# Editing a minibinder against an SRPBCC domain-containing protein

The target was an SRPBCC domain-containing protein from Chloroflexota.

Target sequence: MYIAQRISHSHTLEFTAFIEQVFPLFTPVKEKLWLAQWQFIPIYHTTASLEESGAVFKTQHGDQPEEFWVMAGYDLQEHRVQYVRFLPDLLLTTIDIQCLAKGDKTRVSVTYTRTGLSEVGNTKLTAFTTEAYREQMAFWQHAIEHYLATGAALVGAH

Starting binder sequence: DEEEAKKLGKVIASMFKSYAESLESGNPMTEDELKAEIREFMEAEGIEVDEDEVDFVYSFVFM

Backbone model:
Amino acid sequence: MYIAQRISHSHTLEFTAFIEQVFPLFTPVKEKLWLAQWQFIPIYHTTASLEESGAVFKTQHGDQPEEFWVMAGYDLQEHRVQYVRFLPDLLLTTIDIQCLAKGDKTRVSVTYTRTGLSEVGNTKLTAFTTEAYREQMAFWQHAIEHYLATGAALVGAH
Amino acid sequence: DEEEAKKLGKVIASMFKSYAESLESGNPMTEDELKAEIREFMEAEGIEVDEDEVDFVYSFVFM
């Protein structure tokens, strides 16, 4: 008998940049600006930016099943974006990103919650360790700082 | 196997650390280079290299 398991991790990043430069970096079109490996295929959207609640897209790696994403929430006023990504029969992942302006800095709360959709999915959750998440978030900190320091144009001004 | 999955967690952590170092050097790794690193980290943990598991680890880059 299968009983779903769930693991959640949260982390706060901080950047010396205005929130208007930082928040858009967590949307599918602009993620490419700081994450060179990022690729996605749009499925449904009404804007070219996909900065909209209900946007649907997919990702795929090698022979792995396609992973489907929905932008479950997009709130420009609160600087919050929420995703659900779905890997059939394995994992459902929610990603909640909330930015907050703090003087000349922006704090970014990033929460990943993964739910196993099968016994195999539950086993794969064991790889979602605190250490792996910490290193992922340290990578995000480095990659975004690198883009902010070396980029030619403001991401939010596009 | 839960023990193997824990070792994959270490591989994921090592992957992110290695990728961050490549960005800091100004020469970000390609997908093929990053997957080659993942295979090396799996071998270092004593995990049999399975390309499906390599792809699973690599998928953590996409966030």

All structures were computer models, and every effect on binding was predicted from them rather than measured.

## Design 1: M63I

With M63I, the binder was predicted to underperform the starting sequence. Met63, the binder's C-terminal residue, had rested against target Trp140. Isoleucine instead met target Trp38, Trp69 and Arg85, with a backbone hydrogen bond to the arginine, while neighbouring binder Phe62 lost target Trp38 and His61. This rearrangement of the tail may have cost more than it gained, and methionine stayed.

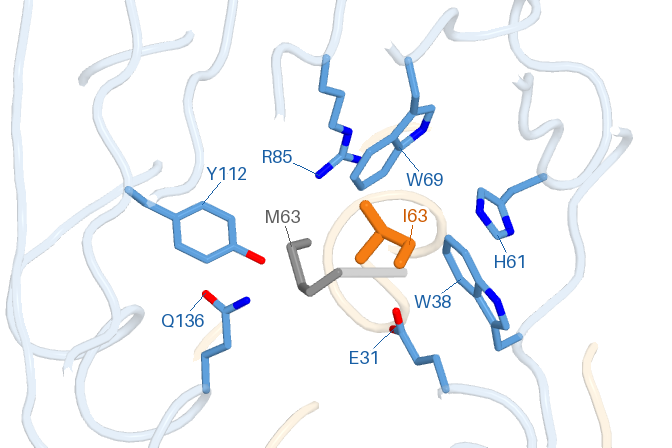
M63I near target Trp38, Trp69 and Arg85, with the old side chain gray, the new one orange and target residues blue. Only one of the repeated predictions is pictured each time, with dashes for its possible hydrogen bonds; the text goes by what most predictions agree on, which may be fewer bonds.

## Design 2: A20I

The next edit, A20I, improved predicted binding. Ala20, in the binder's first helix, had only grazed target Phe139 and His142. Isoleucine packed against both and against Ala138, suggesting that the larger hydrophobic side chain filled space that alanine left open. Binder Lys17 also gained a salt bridge to target Glu131. This design became the parent sequence.

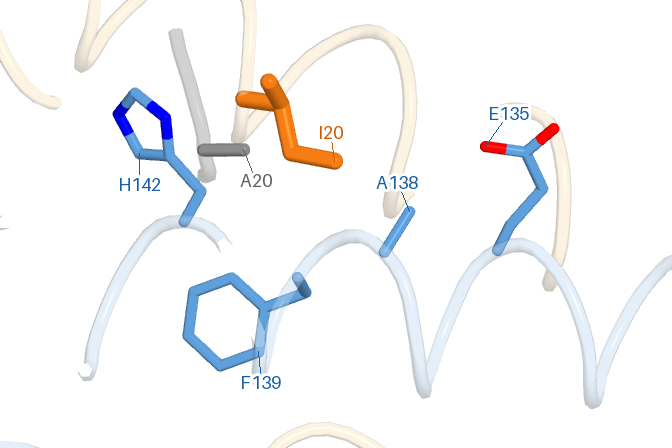
A20I beside target Glu135, Ala138, Phe139 and His142.

## Design 3: A5Q+F60S

For A5Q+F60S, computed affinity for the target improved. In the first helix, Gln5 kept alanine's contacts with target Thr123 and Thr126, added Lys124 and Ala127, and hydrogen-bonded to the lysine. In the third helix, Ser60 gave up phenylalanine's contact with target Phe128 but preserved a backbone hydrogen bond to Gln136.

A long, polar side chain plausibly suited the target's threonine and lysine surface, although neither edit was tested alone. Both were carried forward.

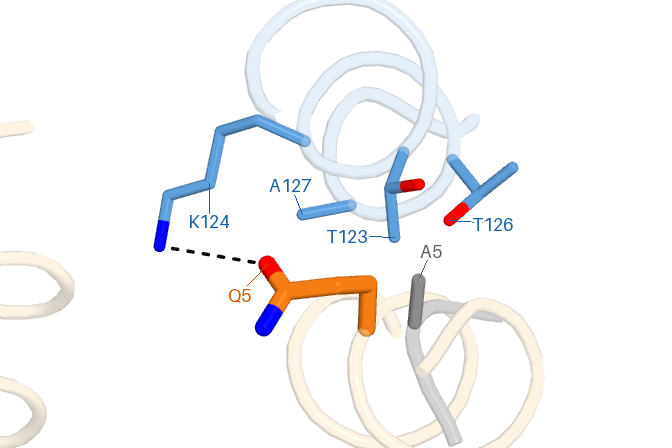
A5Q alongside target Thr123, Lys124, Thr126 and Ala127.

## Design 4: E2Q+F16L

The E2Q+F16L variant's engagement with the target was predicted to fade sharply. Both edits lay in the first helix. Gln2 still met target Thr123 but lost glutamate's packing and backbone hydrogen bond with Thr126. Leu16 touched the same target residues as phenylalanine, Glu135, Gln136 and Phe139, though perhaps less fully than an aromatic ring could. Either edit could have been responsible, and neither was kept.

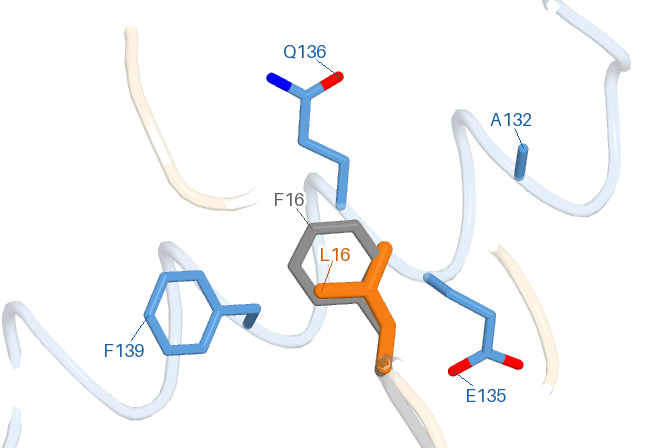
F16L among target Ala132, Glu135, Gln136 and Phe139.

## Design 5: D52G

The binder carrying D52G was predicted to outperform the parent sequence. Asp52, in the third helix, had placed its negative charge close to target Asp63. Glycine removed that charge while preserving the backbone hydrogen bond to target Gln64, so relief of repulsion was a likely explanation. Binder Asp55 also gained contact with target Gly62, and binder Val61 a backbone hydrogen bond to target Trp140. The edit joined the parent sequence.

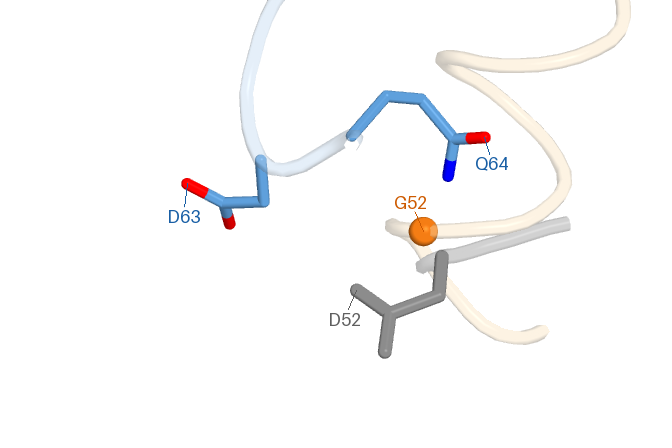
D52G next to target Asp63 and Gln64.

## Design 6: F16L+F62I

The pair F16L+F62I greatly worsened modelled binding. Leu16 again retained phenylalanine's partners. In the binder's tail, Phe62 had touched target Leu35, Gln37, Trp38 and His61, whereas isoleucine reached only Leu35 and Trp38. A broad ring probably spanned this patch better, but F16L had now appeared in two poor designs and could also have caused the loss. Both edits were discarded.

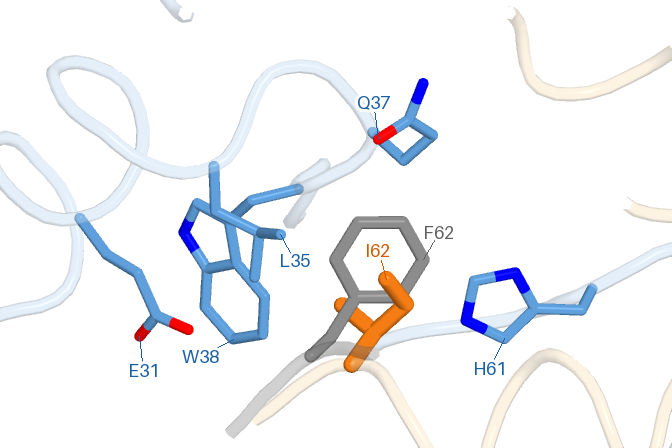
F62I with target Glu31, Leu35, Gln37, Trp38 and His61.

## Design 7: V61L

After V61L, predicted affinity fell steeply. Val61, at the end of the third helix, had sat against target Phe139 and made a backbone hydrogen bond to Trp140. Leucine only brushed Phe139 and lost the bond, while distant binder Glu2 came away from target Thr123 and Thr126. Both side chains are hydrophobic, so the site appeared to favor valine's compact shape. Valine was retained.

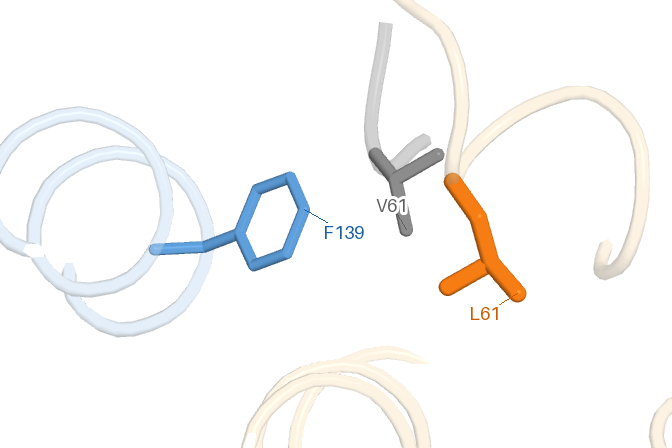
V61L beside target Phe139.

## Design 8: M63I

On the current parent sequence, M63I left predicted engagement with the target about steady. Met63 by now occupied a largely aromatic pocket formed by target Phe26, Glu31, Trp69, Tyr83 and Trp140. Isoleucine exchanged Tyr83 for Trp34 and Ile95 and kept the backbone hydrogen bonds to target Glu31 and Arg85.

The contrast with the first design suggested that the edit's effect depended on how the rest of the binder seated the tail. The parent sequence kept methionine.

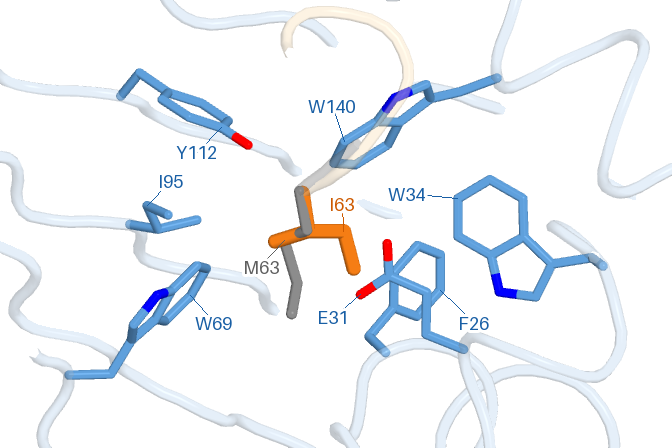
M63I among target Phe26, Glu31, Trp34, Trp69, Ile95 and Trp140.

## Design 9: F62N+M63L

With F62N+M63L, the binder was predicted to fall far short of the parent sequence. Asn62 kept only target His61, losing Leu35, Gln37 and Trp38. Leu63 gained target Trp38 but lost Phe26, Tyr83 and the backbone hydrogen bond to Glu31. A small amide was probably a poor substitute for a ring against leucine and tryptophan, although the two edits could not be separated. Neither was adopted.

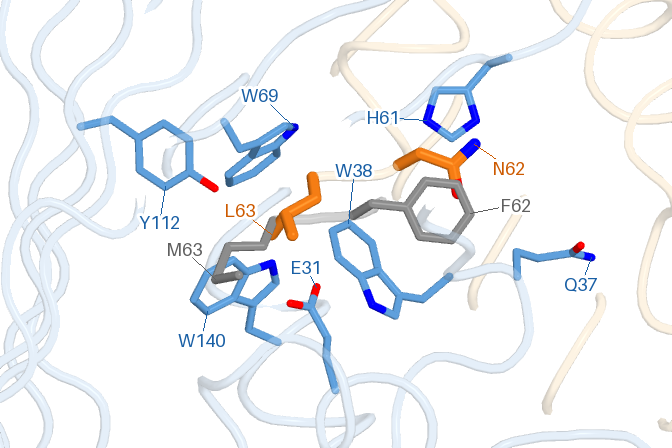
F62N+M63L near target Gln37, Trp38, His61, Trp69 and Trp140.

## Design 10: E2L+Q5I

Next came E2L+Q5I, which made computed binding much worse. Leu2 still touched target Thr126 but lost the backbone hydrogen bond to it and the contact with Thr123. Ile5 retained most of glutamine's packing but could not supply its hydrogen bond to target Lys124, and binder Glu53 lost its salt bridge to that lysine. This polar patch seemed poorly served by a hydrophobic pair, and both edits were dropped.

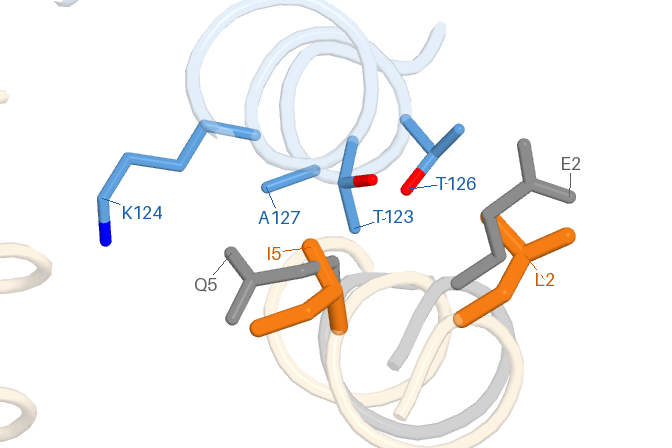
E2L+Q5I alongside target Thr123, Lys124, Thr126 and Ala127.

## Design 11: Q5N

For Q5N, expected affinity dropped markedly. Asparagine offers the same amide as glutamine on a chain one methylene shorter. It touched only target Thr126, losing Thr123, Ala127 and both the packing and the hydrogen bond with Lys124. Polarity alone therefore seemed insufficient at binder position 5, where reach also appeared to matter. Glutamine stayed.

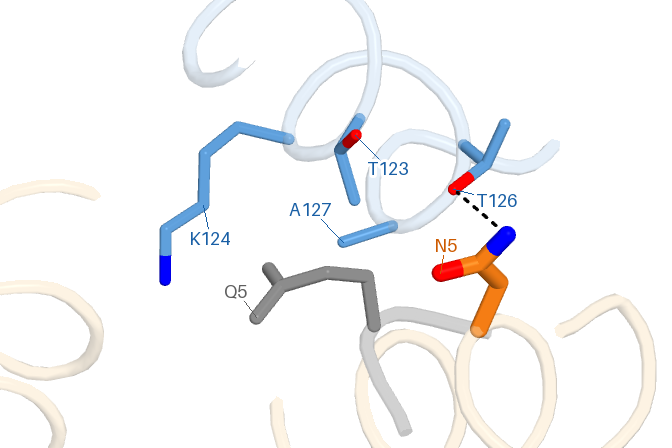
Q5N with target Thr123, Lys124, Thr126 and Ala127.

## Design 12: T30Y

The T30Y variant's hold on the target was predicted to weaken greatly. Thr30, in the loop after the binder's first helix, had lain against target Gly156 and Ala157. Tyrosine instead met Val155 and hydrogen-bonded to the backbone of Gly156. Elsewhere, binder Ile20 lost target His142, and binder Val61 lost its bond to target Trp140. Accommodating the bulky ring may have shifted the binder, and the edit was set aside.

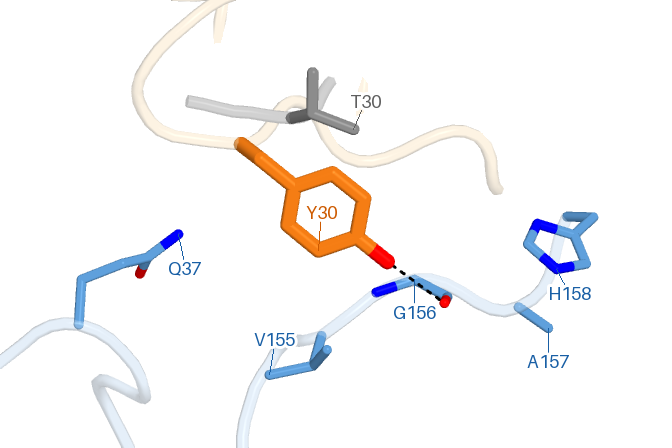
T30Y near target Gln37, Val155, Gly156, Ala157 and His158.

## Design 13: Y19P+G52Y

The binder with Y19P+G52Y underperformed the parent sequence in the predictions. Pro19 still touched target Phe139, as tyrosine had. Tyr52 kept the backbone hydrogen bond to target Gln64 and added packing against Asp63, Gln64 and Pro65. However, binder Lys17 lost its salt bridge to target Glu131, and binder Ile20 lost target Ala138.

Proline lacks a backbone amide hydrogen and may have distorted the first helix, though its effect was not isolated. Neither edit was kept.

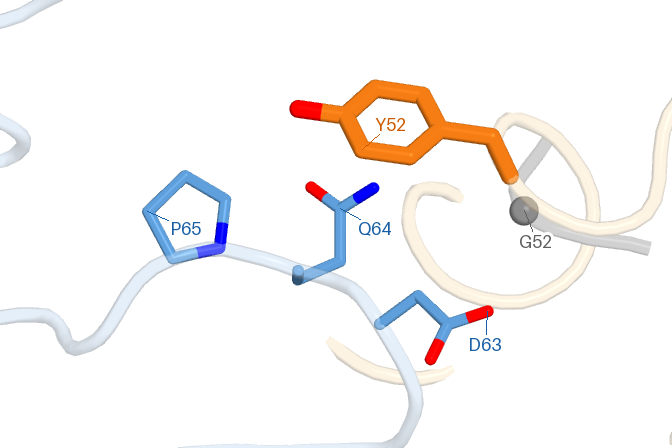
G52Y beside target Asp63, Gln64 and Pro65.

## Design 14: G9F+Y58T

The combination G9F+Y58T severely worsened predicted binding. Gly9, in the first helix, had lain just within reach of target Ala127, Thr129 and Ala132, while Tyr58, in the third, had skimmed target Gln37. The variant could not be placed reliably on the target, so no new contacts could explain the result. Crowding by Phe9 was one possibility. The parent sequence stood.

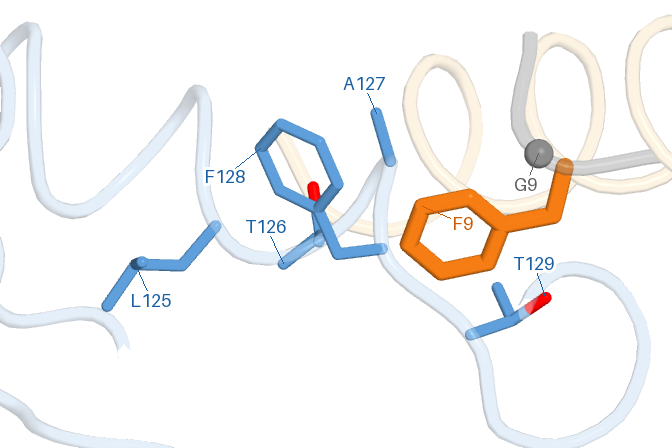
G9F, with the variant laid onto the earlier design's pose, beside target Leu125 through Thr129.

## Design 15: P28E

With P28E, modelled affinity was much lower. Binder loop residue Pro28 had made only glancing contact with target Val155, Gly156 and Ala157, and glutamate settled against Gly156. Farther away, binder Gln5 lost its hydrogen bond to target Lys124, and binder Leu23 lost target Phe139. The local contacts explained little, but proline's rigidity may have helped position the binder. Proline was retained.

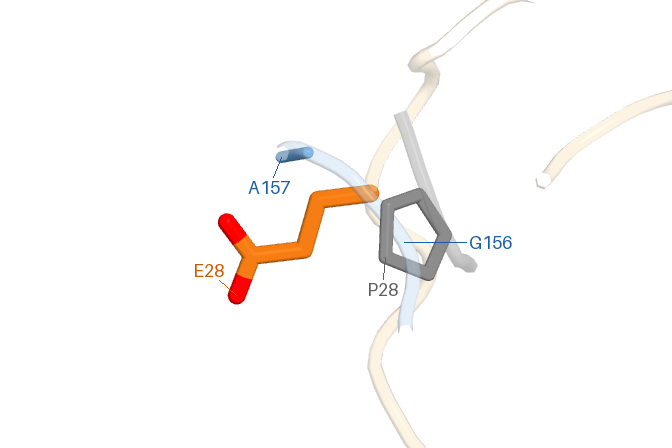
P28E, with the old binder laid onto the new pose, near target Gly156 and Ala157.

## Design 16: G9F+I20Y

The G9F+I20Y variant's predicted engagement fell far below that of the parent sequence. The edits replaced the closely approaching Gly9 and the Ile20 that had fitted against target Ala138, Phe139 and His142. No dependable arrangement of the complex emerged, leaving both rings' contacts unknown. G9F, shared with the earlier unplaced variant, was the natural suspect, but I20Y could have contributed. Both were discarded.

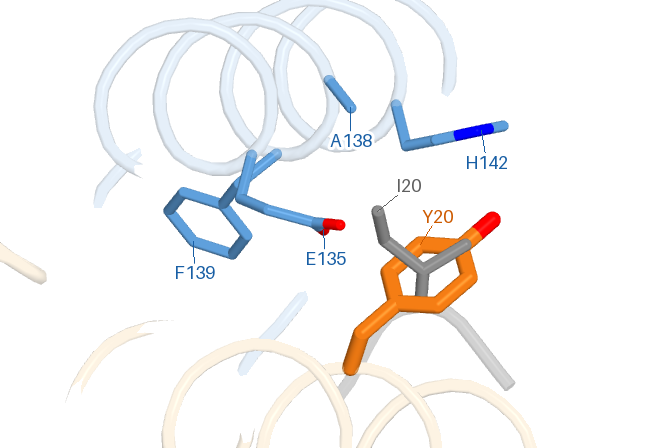
I20Y with target Glu135, Ala138, Phe139 and His142.

## Design 17: G9H

With G9H alone, the binder was predicted to perform far worse than the parent sequence. Its position on the target was again uncertain, this time with no second edit involved. Glycine's faint contacts with target Ala127, Thr129 and Ala132 probably marked a gap too narrow for a ring, an inference consistent with both phenylalanine variants. Glycine stayed.

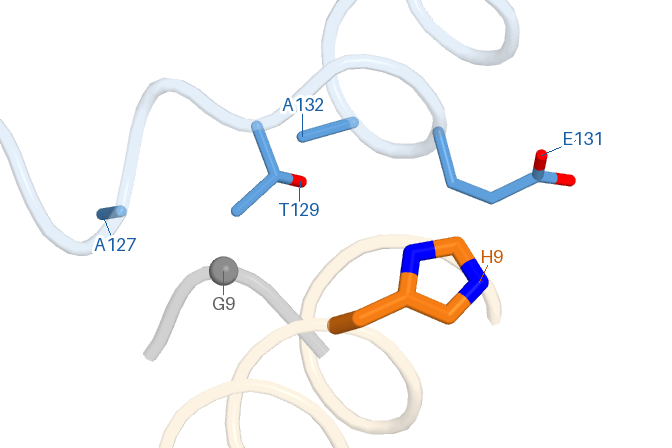
G9H near target Ala127, Thr129, Glu131 and Ala132.

## The resulting binder: A5Q+A20I+D52G+F60S

The best design was the fifth, which carried A5Q+A20I+D52G+F60S. It was predicted to bind far better than the starting sequence, and its interface was modelled with confidence.

Final binder sequence: DEEEQKKLGKVIASMFKSYIESLESGNPMTEDELKAEIREFMEAEGIEVDEGEVDFVYSSVFM

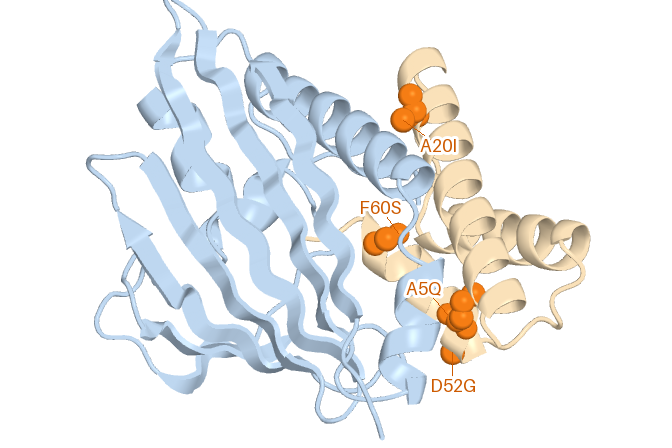
The whole final complex, with the target pale blue, the binder pale orange and the side chains that differ from the start as orange spheres.

## What the predictions favored for this target

Along the binder's first helix, the predictions favored a long hydrogen-bonding side chain at position 5, where glutamine reached target Lys124, and a medium-sized hydrophobic one at position 20. Ile20 joined binder Phe16, Tyr19, Leu23 and the compact Val61 around target Phe139. Keeping Glu2 and an aromatic residue at position 16 was also favored, though only on the evidence of paired edits.

In the third helix and tail, the preferred binder had no negative charge at position 52, near target Asp63, and kept the salt bridge from Glu53 to target Lys124. It laid the ring of Phe62 against target Leu35 and Trp38 and filled the pocket by target Trp69 and Trp140 with a hydrophobic residue at position 63. Methionine and isoleucine served about equally there in the final sequence.

The predictions argued against rings at binder positions 9 and 30, a shorter amide at 5, leucine at 61, glutamate in place of Pro28 and, less certainly, proline within the first helix. Sparse contact did not always mean spare room: Ala20 could be enlarged with a predicted gain, whereas Gly9 was best left alone.